An exposed tyrosine on a β-strand was the most distinctive residue of the target site, on a thioesterase from Flavobacteriaceae. The site ran along that strand, with a helical surface on one side and a patch of small hydrophobic residues at the far end. All structures were computer models, and whether binding rose or fell was likewise calculated, never measured.

Target sequence: MQIFKKEIKVVQDDLDQLNHVNNVRYVQWIQDIAEAHWLKNASQNILDNYYWVLVKHTINYKGQAFLGDTVLIKTFVESSKGVSSIRKVEMHNQNSEKLIITSETKWCLIDKKNNRPTRITSEIAEMFN

Starting design, a 63-residue minibinder: EEEDELEEEIEELLREMEEGKENLREALEFLKRNPYLKGEVEFTFSYALEEFYETLEEVLEER

In silico complex, binder last:
Amino acid sequence: MQIFKKEIKVVQDDLDQLNHVNNVRYVQWIQDIAEAHWLKNASQNILDNYYWVLVKHTINYKGQAFLGDTVLIKTFVESSKGVSSIRKVEMHNQNSEKLIITSETKWCLIDKKNNRPTRITSEIAEMFN
Amino acid sequence: EEEDELEEEIEELLREMEEGKENLREALEFLKRNPYLKGEVEFTFSYALEEFYETLEEVLEER
């Protein structure tokens, strides 16, 4: 199980009017790290032939982040079966070490040739191991 | 038999994706309106990559 990580420094644009990170921004960061993880592992041939569509999003808001904090984001693909996969994301405030977010997302693999769900190949599944 | 199970999964996902397209904006607006939100929230929404970022920008720009 390959764990992919990113750090984000919280800037003013990330904040809501209550001066903590906007709840919508966390959803953006979940998408961003999933895409980055995919792009890190996928060959050009795979990118030319496949893409993912998000189907379900569960997010658990456990804490907050503030201006100047560094947020450590970790993600991995927990399972792949049939045409879909389950991705986990965790976010920690690196300064306080508190858990901010946990998330589970369900993704469907799409064949670009016909725009229909397609079986996740062993090559694609193993990218994330 | 395994083909039948896969086809059922595909049809279910296609329904979920179609239903979920209508839900993305509402979900993002709910999150924006609830800055003190705590605990687990589950959404059934779906998007292709470009659709997400366009909707996100619109929601974040609303006053």
């Amino acid at each position: 199980m390959q764990i992919f990580k990113k750090e984000i420094k919280v800037v003013q644009d990330d904040l809501d009017q209550l001066n903590h990170v906007n709840n919508v921004r966390y959803v953006q960061w979940i998408q961003d790290i999933a895409e980055a993880h995919w792009l890190k592992n996928a060959s050009q041939n795979i990118l030319d032939n496949y893409y993912w569509v998000l189907v379900k999003h569960t997010i658990n808001y456990k804490g907050q982040a503030f201006l100047g904090d560094t947020v450590l984001i970790k993600t991995f693909v927990e399972s792949s079966k049939g045409v879909s996969s389950i991705r986990k994301v965790e976010m920690h405030n690196q300064n306080s070490e508190k858990l901010i977010i946990t998330s589970e997302t369900k993704w469907c693999l799409i064949d670009k040739k016909n725009n229909r769900p397609t079986r996740i190949t062993s090559e694609i599944a193993e990218m994330f191991n | 038999e395994e083909e039948d199970e896969l086809e059922e999964e595909i049809e279910e996902l296609l329904r979920e994706m179609e239903e979920g397209k209508e839900n993305l904006r509402e979900a993002l607006e709910f999150l924006k309106r609830n800055p003190y939100l705590k605990g687990e929230v589950e959404f059934t929404f779906s998007y292709a990559l470009e659709e997400f970022y366009e909707t996100l920008e619109e929601v974040l720009e609303e006053r």

The binder's single strand paired with the target's through backbone hydrogen bonds to His57, Ile59 and Tyr61, the exposed tyrosine. Its first helix reached target Val55, Val83 and Pro117, while its second lay against target Val24, Val27, Gln28 and Gln31. Each variant was made from, and compared with, the current lead, initially the starting design. All substitutions were in the binder.

The first variant had tyrosine in place of Thr44, a strand residue that only grazed target Val55 and Lys56. The predicted effect was strongly negative, and no reliable complex could be modelled. The large ring may have been hard to accommodate beside the paired strands.

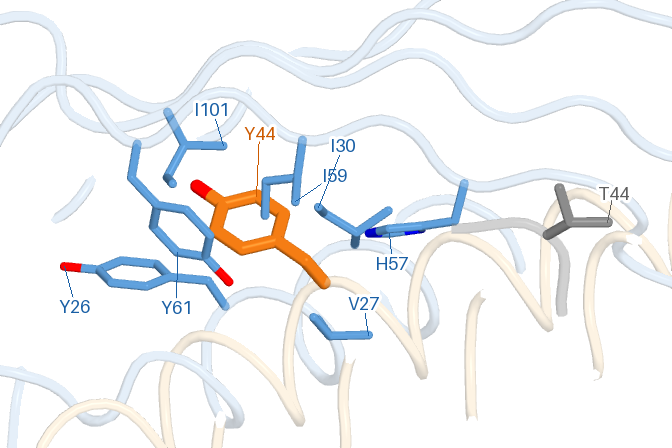
Tyrosine in place of Thr44, overlaid on the lead's pose near target His57, Ile59 and Tyr61, with the old side chain gray, the new one orange and target residues blue. Only one of the repeated predictions is pictured each time, with dashes for its possible hydrogen bonds; some don't hold up in repeat predictions, and the text doesn't count them.

Isoleucine was next tried in place of Leu37, a loop residue resting on target Tyr61. The substitution was predicted to be neutral and was not kept. Ile37 lay against the same ring, and binder Met17 picked up target Ile110. Either aliphatic shape apparently served to cover the tyrosine.

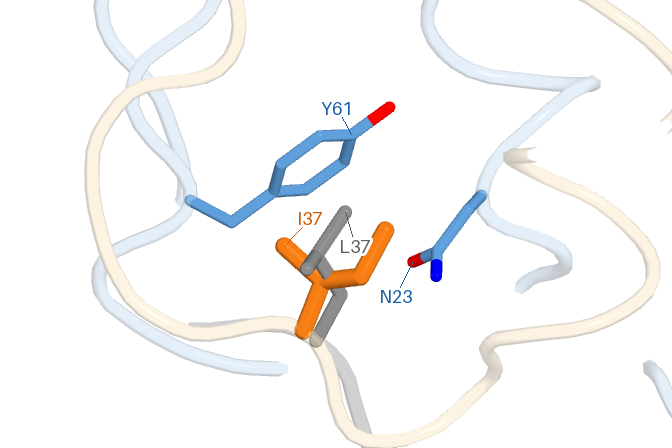
Isoleucine in place of Leu37, with target Asn23 and Tyr61.

One variant combined isoleucine in place of Leu14, which touched target Pro117, with glycine in place of Tyr47, which lay against target Leu54 and Gln31 and hydrogen-bonded to the latter. It came out behind in the prediction. Neither new residue held a steady contact. Removing the ring probably left a gap, although the loss at Pro117 could also have contributed.

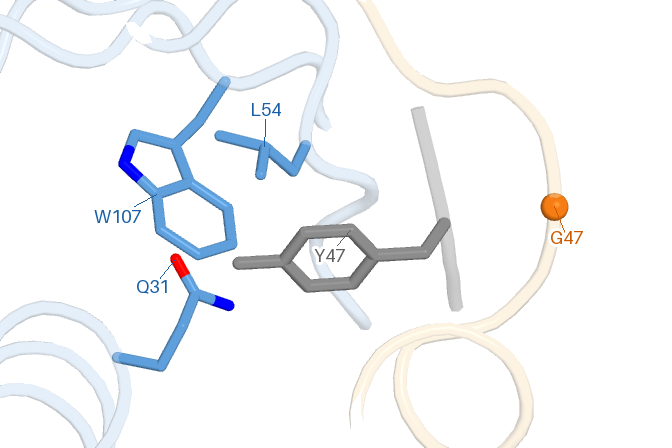
Glycine in place of Tyr47, with target Gln31, Leu54 and Trp107.

Tyrosine in place of Leu37, the residue on target Tyr61, was paired with glutamate in place of Leu56, which met target Gln28 from the second helix. The result was a poorer predicted binder. Tyr37 still touched Tyr61, and Glu56 reached target Val24 as well as Gln28. A carboxylate against valine may have been costly to strip of water, but the two substitutions were not separated.

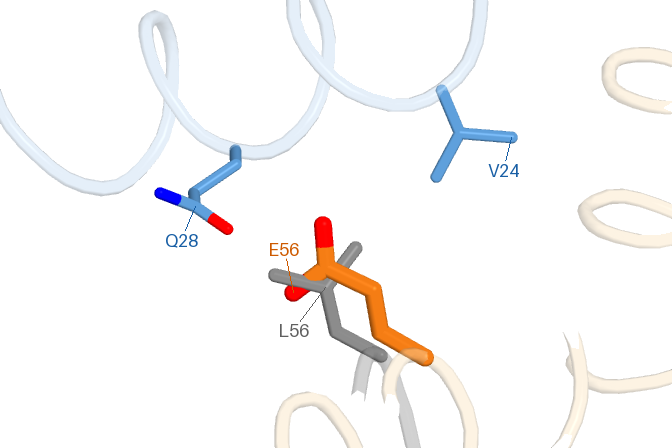
Glutamate in place of Leu56, with target Val24 and Gln28.

In the first helix, isoleucine was put in place of Leu13, which nestled among target Val55, Val83 and Cys108. This variant was expected to be a stronger binder and became the current lead. Ile13 retained only Cys108, while binder Glu9 gained a hydrogen bond to the backbone of target Val83. The branched side chain may have let the helix settle differently, though its own contacts did not explain the gain.

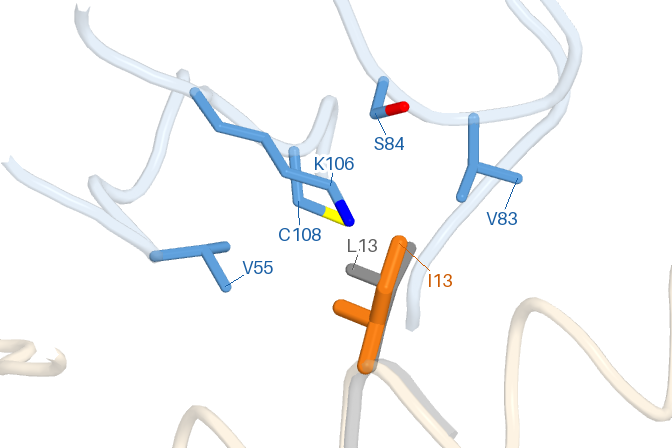
Isoleucine in place of Leu13, with target Val55, Val83, Lys106 and Cys108.

The next variant carried isoleucine in place of Glu19, which had no steady partner, and lysine in place of Tyr53, which rested on target Gln31 and hydrogen-bonded to target Asp32. Together they were predicted to be deleterious. Ile19 stayed clear of the target, and Lys53 gave up both interactions for a salt bridge to target Glu35. An exposed ion pair was perhaps a poor exchange for a ring that provided both packing and a hydrogen bond.

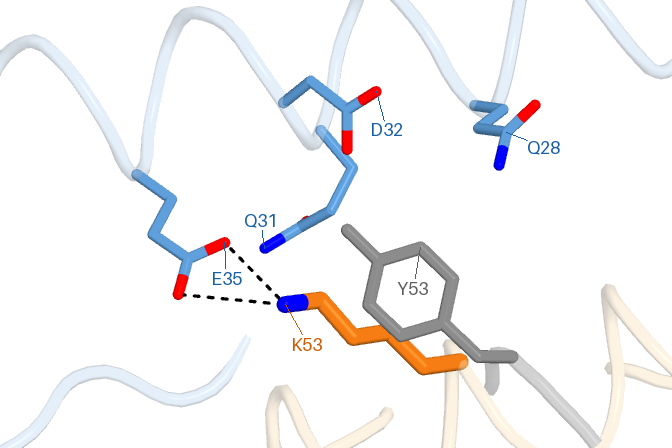
Lysine in place of Tyr53, with target Gln28, Gln31, Asp32 and Glu35.

Proline was introduced in place of Ala48, which lay in the loop before the second helix and made no lasting target contact. The variant fell far behind in the prediction. Pro48 merely brushed target Val53, and binder Ser46 lost its hydrogen bond to the backbone of target Leu54. Proline restricts backbone angles and lacks an amide hydrogen, so it may have reshaped the loop.

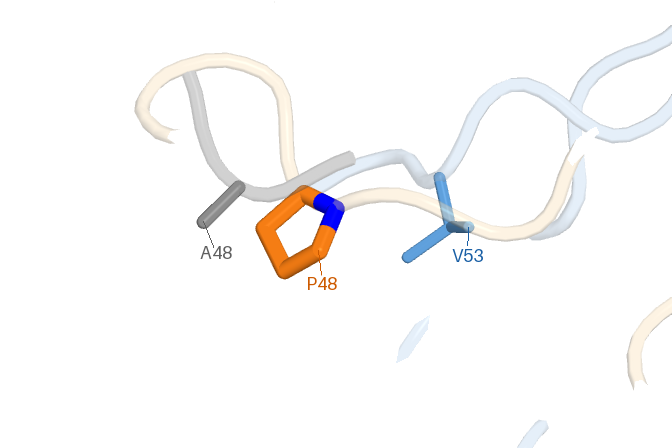
Proline in place of Ala48, with target Val53.

Arginine in place of Lys38, a loop residue in faint contact with target Tyr61 and Lys62, was combined with isoleucine in place of Leu56, which by now touched target Val24 and Gln28. The predicted effect was positive, and both were carried forward with Ile13 as the current lead. Arg38 lay along Lys62 and hydrogen-bonded to its backbone, Ile56 kept both partners, and binder Tyr53 gained target Gln28. Either the added hydrogen bond or a closer fit of the second helix could have been responsible.

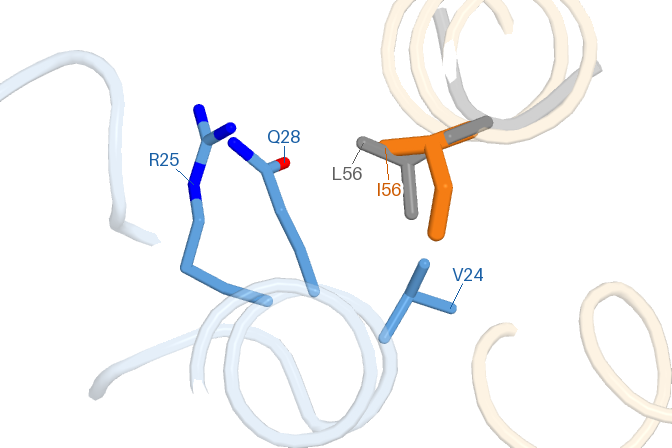
Isoleucine in place of Leu56, with target Val24, Arg25 and Gln28.

Another variant had isoleucine in place of Met17, which touched target Val53, and lysine in place of Tyr53, which contacted target Gln28, Gln31 and Asp32. It was expected to be a much weaker binder, and it yielded no trustworthy pose. Exchanging a flexible methionine for a shorter, stiffer residue may have compounded the loss of the ring.

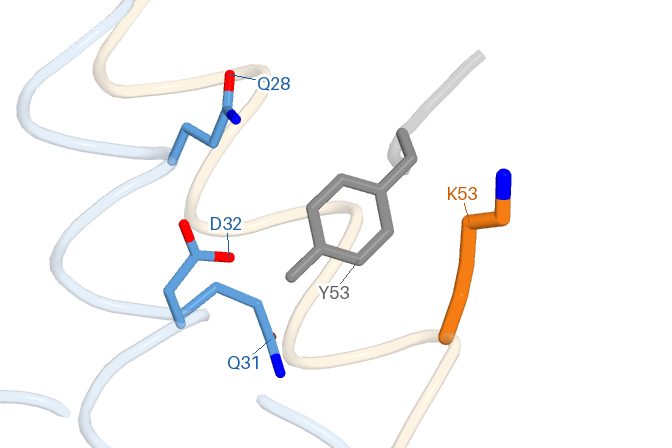
Lysine in place of Tyr53, overlaid on the lead's pose beside target Gln28, Gln31 and Asp32.

Lysine in place of Glu16 was tested with tyrosine in place of Phe52. The glutamate had touched target Val55 and formed a salt bridge with target Lys106, while the phenylalanine had covered target Val27, Gln28 and Gln31. The pair was predicted to be highly deleterious, with no dependable binding mode. Repulsion from Lys106 and burial of the added hydroxyl were both plausible causes.

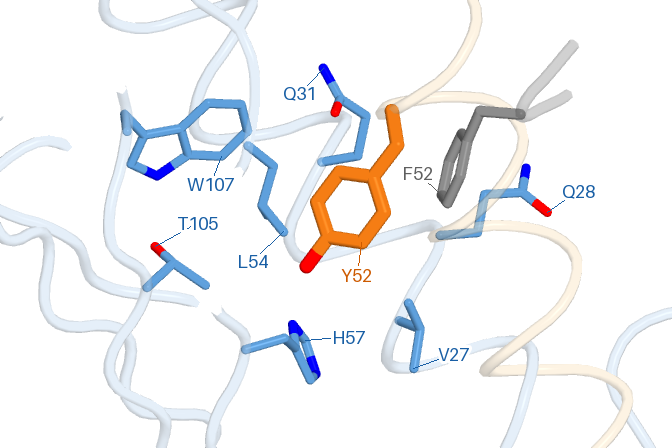
Tyrosine in place of Phe52, overlaid on the lead's pose among target Val27, Gln28, Gln31, Leu54 and His57.

Proline in place of Ala48, still without a steady partner, was then examined in the current lead. This was a far poorer predicted binder. Pro48 made no stable contact, binder Ser46 again lost its bond to target Leu54, and binder Tyr47 no longer lay against target Gln31. The cost thus seemed to arise through the proline's neighbors in the loop.

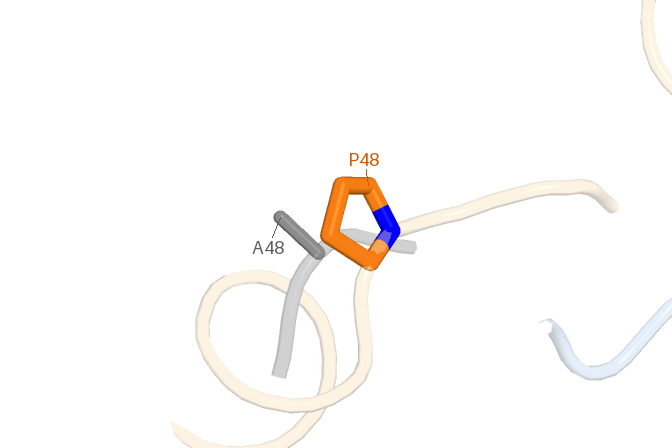
Proline in place of Ala48, with no target residue near enough to be drawn.

Proline in place of the non-contacting Ala48 was also paired with lysine in place of Tyr53, whose partners were target Gln28, Gln31 and Asp32. The predicted effect was negative. Pro48 touched target Tyr51, while Lys53 kept Gln31 and bridged to target Glu35. Binder Tyr47 gained a backbone hydrogen bond to target Leu54, which may explain why the deficit was smaller than with proline alone.

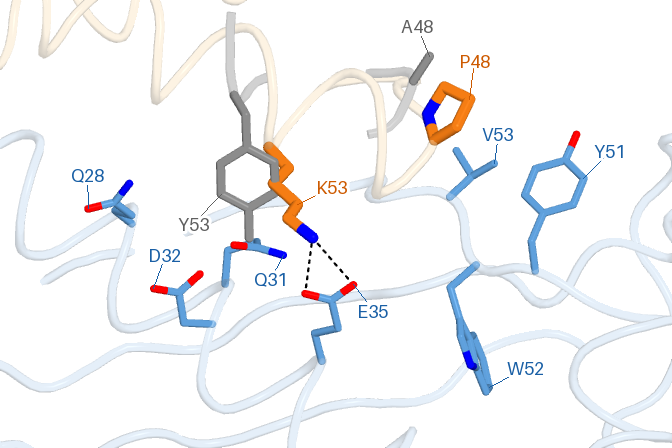
Lysine in place of Tyr53 and proline in place of Ala48, with target Gln31, Asp32, Glu35 and Tyr51.

Glutamate in place of Tyr36, a loop residue lying on target Leu18, accompanied proline in place of Ala48, which had no regular partner. The variant came out far behind in the prediction. Glu36 still met Leu18, and Pro48 held no contact, but binder Ser46 and Tyr47 lost their hydrogen bonds to the target. Proline alone had carried a large penalty, so the glutamate's effect could not be judged.

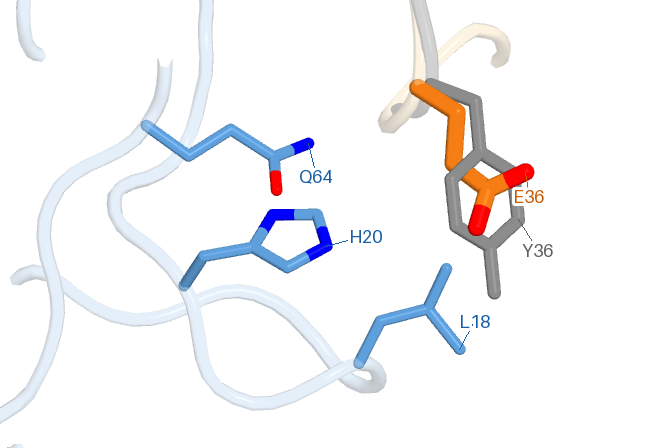
Glutamate in place of Tyr36, with target Leu18, His20 and Gln64.

A further variant had isoleucine in place of Leu31, which touched target Tyr61 and made a backbone hydrogen bond to target Asn23, and alanine in place of Phe45, which lay on target Leu54 and His57. A much weaker binder was expected. Ile31 touched Asn23, Val24 and Tyr61 of the target but lacked the hydrogen bond. Ala45 made only a backbone bond to target Val55, and binder Ser46 and Tyr47 lost their hydrogen bonds. Alanine was probably too small to fill the space, though Ile31 may have shared the cost.

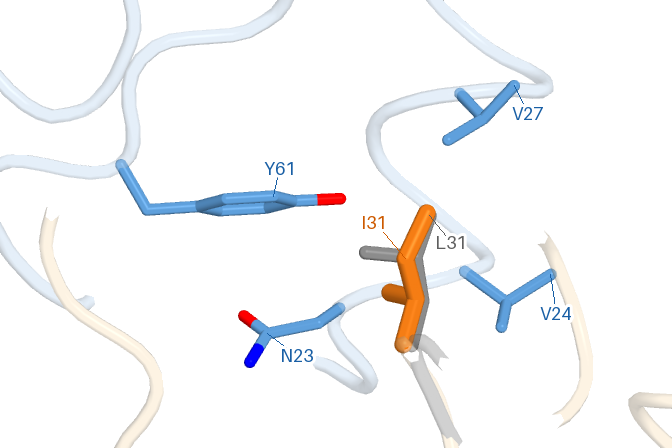
Isoleucine in place of Leu31, with target Asn23, Val24, Val27 and Tyr61.

Tyrosine in place of Thr44, at the margin of target Val55 and Lys56, was combined with alanine in place of Phe52, the ring over target Val27, Gln28 and Gln31. The predicted effect was sharply negative, and no credible complex emerged. Removing the ring likely sacrificed packing, but Tyr44 alone had given the same result in the starting design.

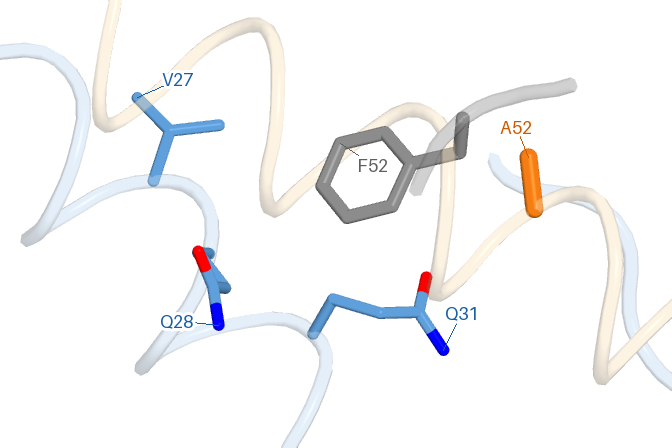
Alanine in place of Phe52, overlaid on the lead's pose beside target Val27, Gln28 and Gln31.

Alanine in place of Arg38, which touched and hydrogen-bonded to target Lys62, was tried with isoleucine in place of Phe45, which covered target Leu54 and His57. The combination was predicted to be neutral, and the current lead was retained. Ala38 only skimmed target Tyr61, whereas Ile45 preserved both contacts and added a backbone hydrogen bond to target Val55. Hydrophobic bulk therefore appeared sufficient at position 45. The arginine was either dispensable or its loss was offset.

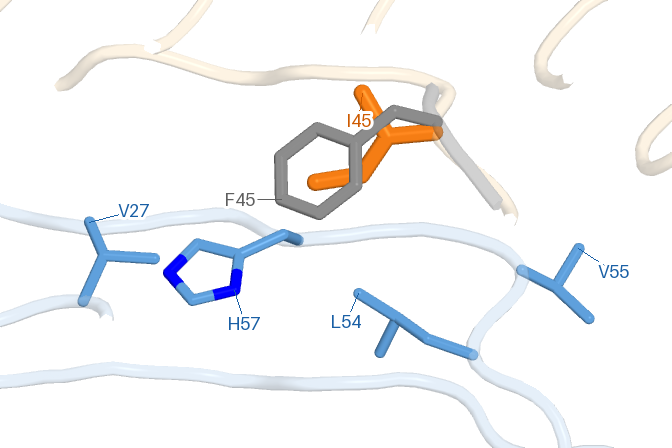
Isoleucine in place of Phe45, with target Val27, Leu54, Val55 and His57.

Tyrosine in place of Leu37, on target Tyr61, was joined by isoleucine in place of Tyr47, which touched target Leu54 and hydrogen-bonded to target Gln31. This gave a much poorer predicted binder that could not be placed on the target with confidence. Isoleucine could not supply the tyrosine's hydrogen bond, and the larger ring at position 37 may have added strain.

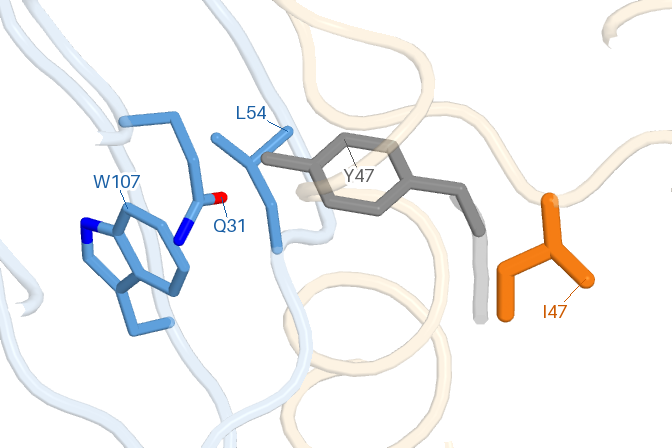
Isoleucine in place of Tyr47, overlaid on the lead's pose beside target Gln31, Leu54 and Trp107.

The best design overall had isoleucine in place of Leu13, arginine in place of Lys38 and isoleucine in place of Leu56. It was a far better predicted binder than the starting design, and its interface was modelled with confidence.

Final sequence: EEEDELEEEIEEILREMEEGKENLREALEFLKRNPYLRGEVEFTFSYALEEFYETIEEVLEER

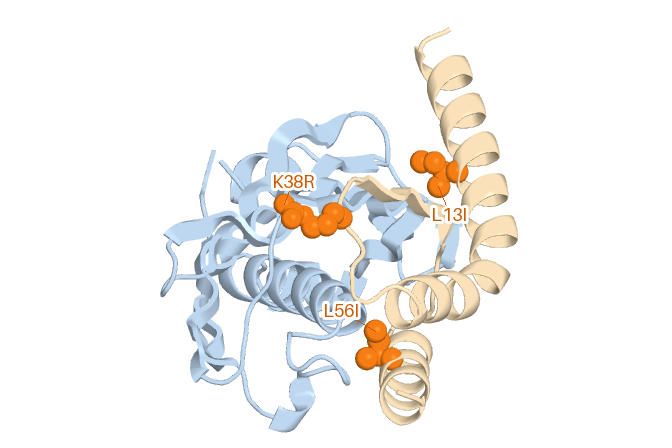
The whole final complex, with the target pale blue, the binder pale orange and the side chains that differ from the start as orange spheres.

Taken together, the predictions favored a binder that paired residues 39 to 43 with the target's strand and flanked that pairing with hydrophobic side chains. These included leucine or isoleucine at position 37 on target Tyr61, and phenylalanine or isoleucine at 45 over target Leu54 and His57. In the first helix, isoleucine was preferred to leucine at 13, near target Cys108, and the lead kept an acidic residue at 16 opposite target Lys106.

Around target Gln31, the models favored the aromatic group of binder Tyr47, Phe52 and Tyr53, with the tyrosines hydrogen-bonding to target Gln31 and Asp32. They also favored an aliphatic residue at 56 against target Val24 and, less certainly, arginine at 38. Much of this evidence came from paired substitutions. The clearest choices to avoid were tyrosine at 44 and proline at 48, each strongly deleterious alone in the prediction. Every variant with lysine at 53, tyrosine at 37, or a replacement for Tyr47 or Phe52 was also predicted to bind more weakly.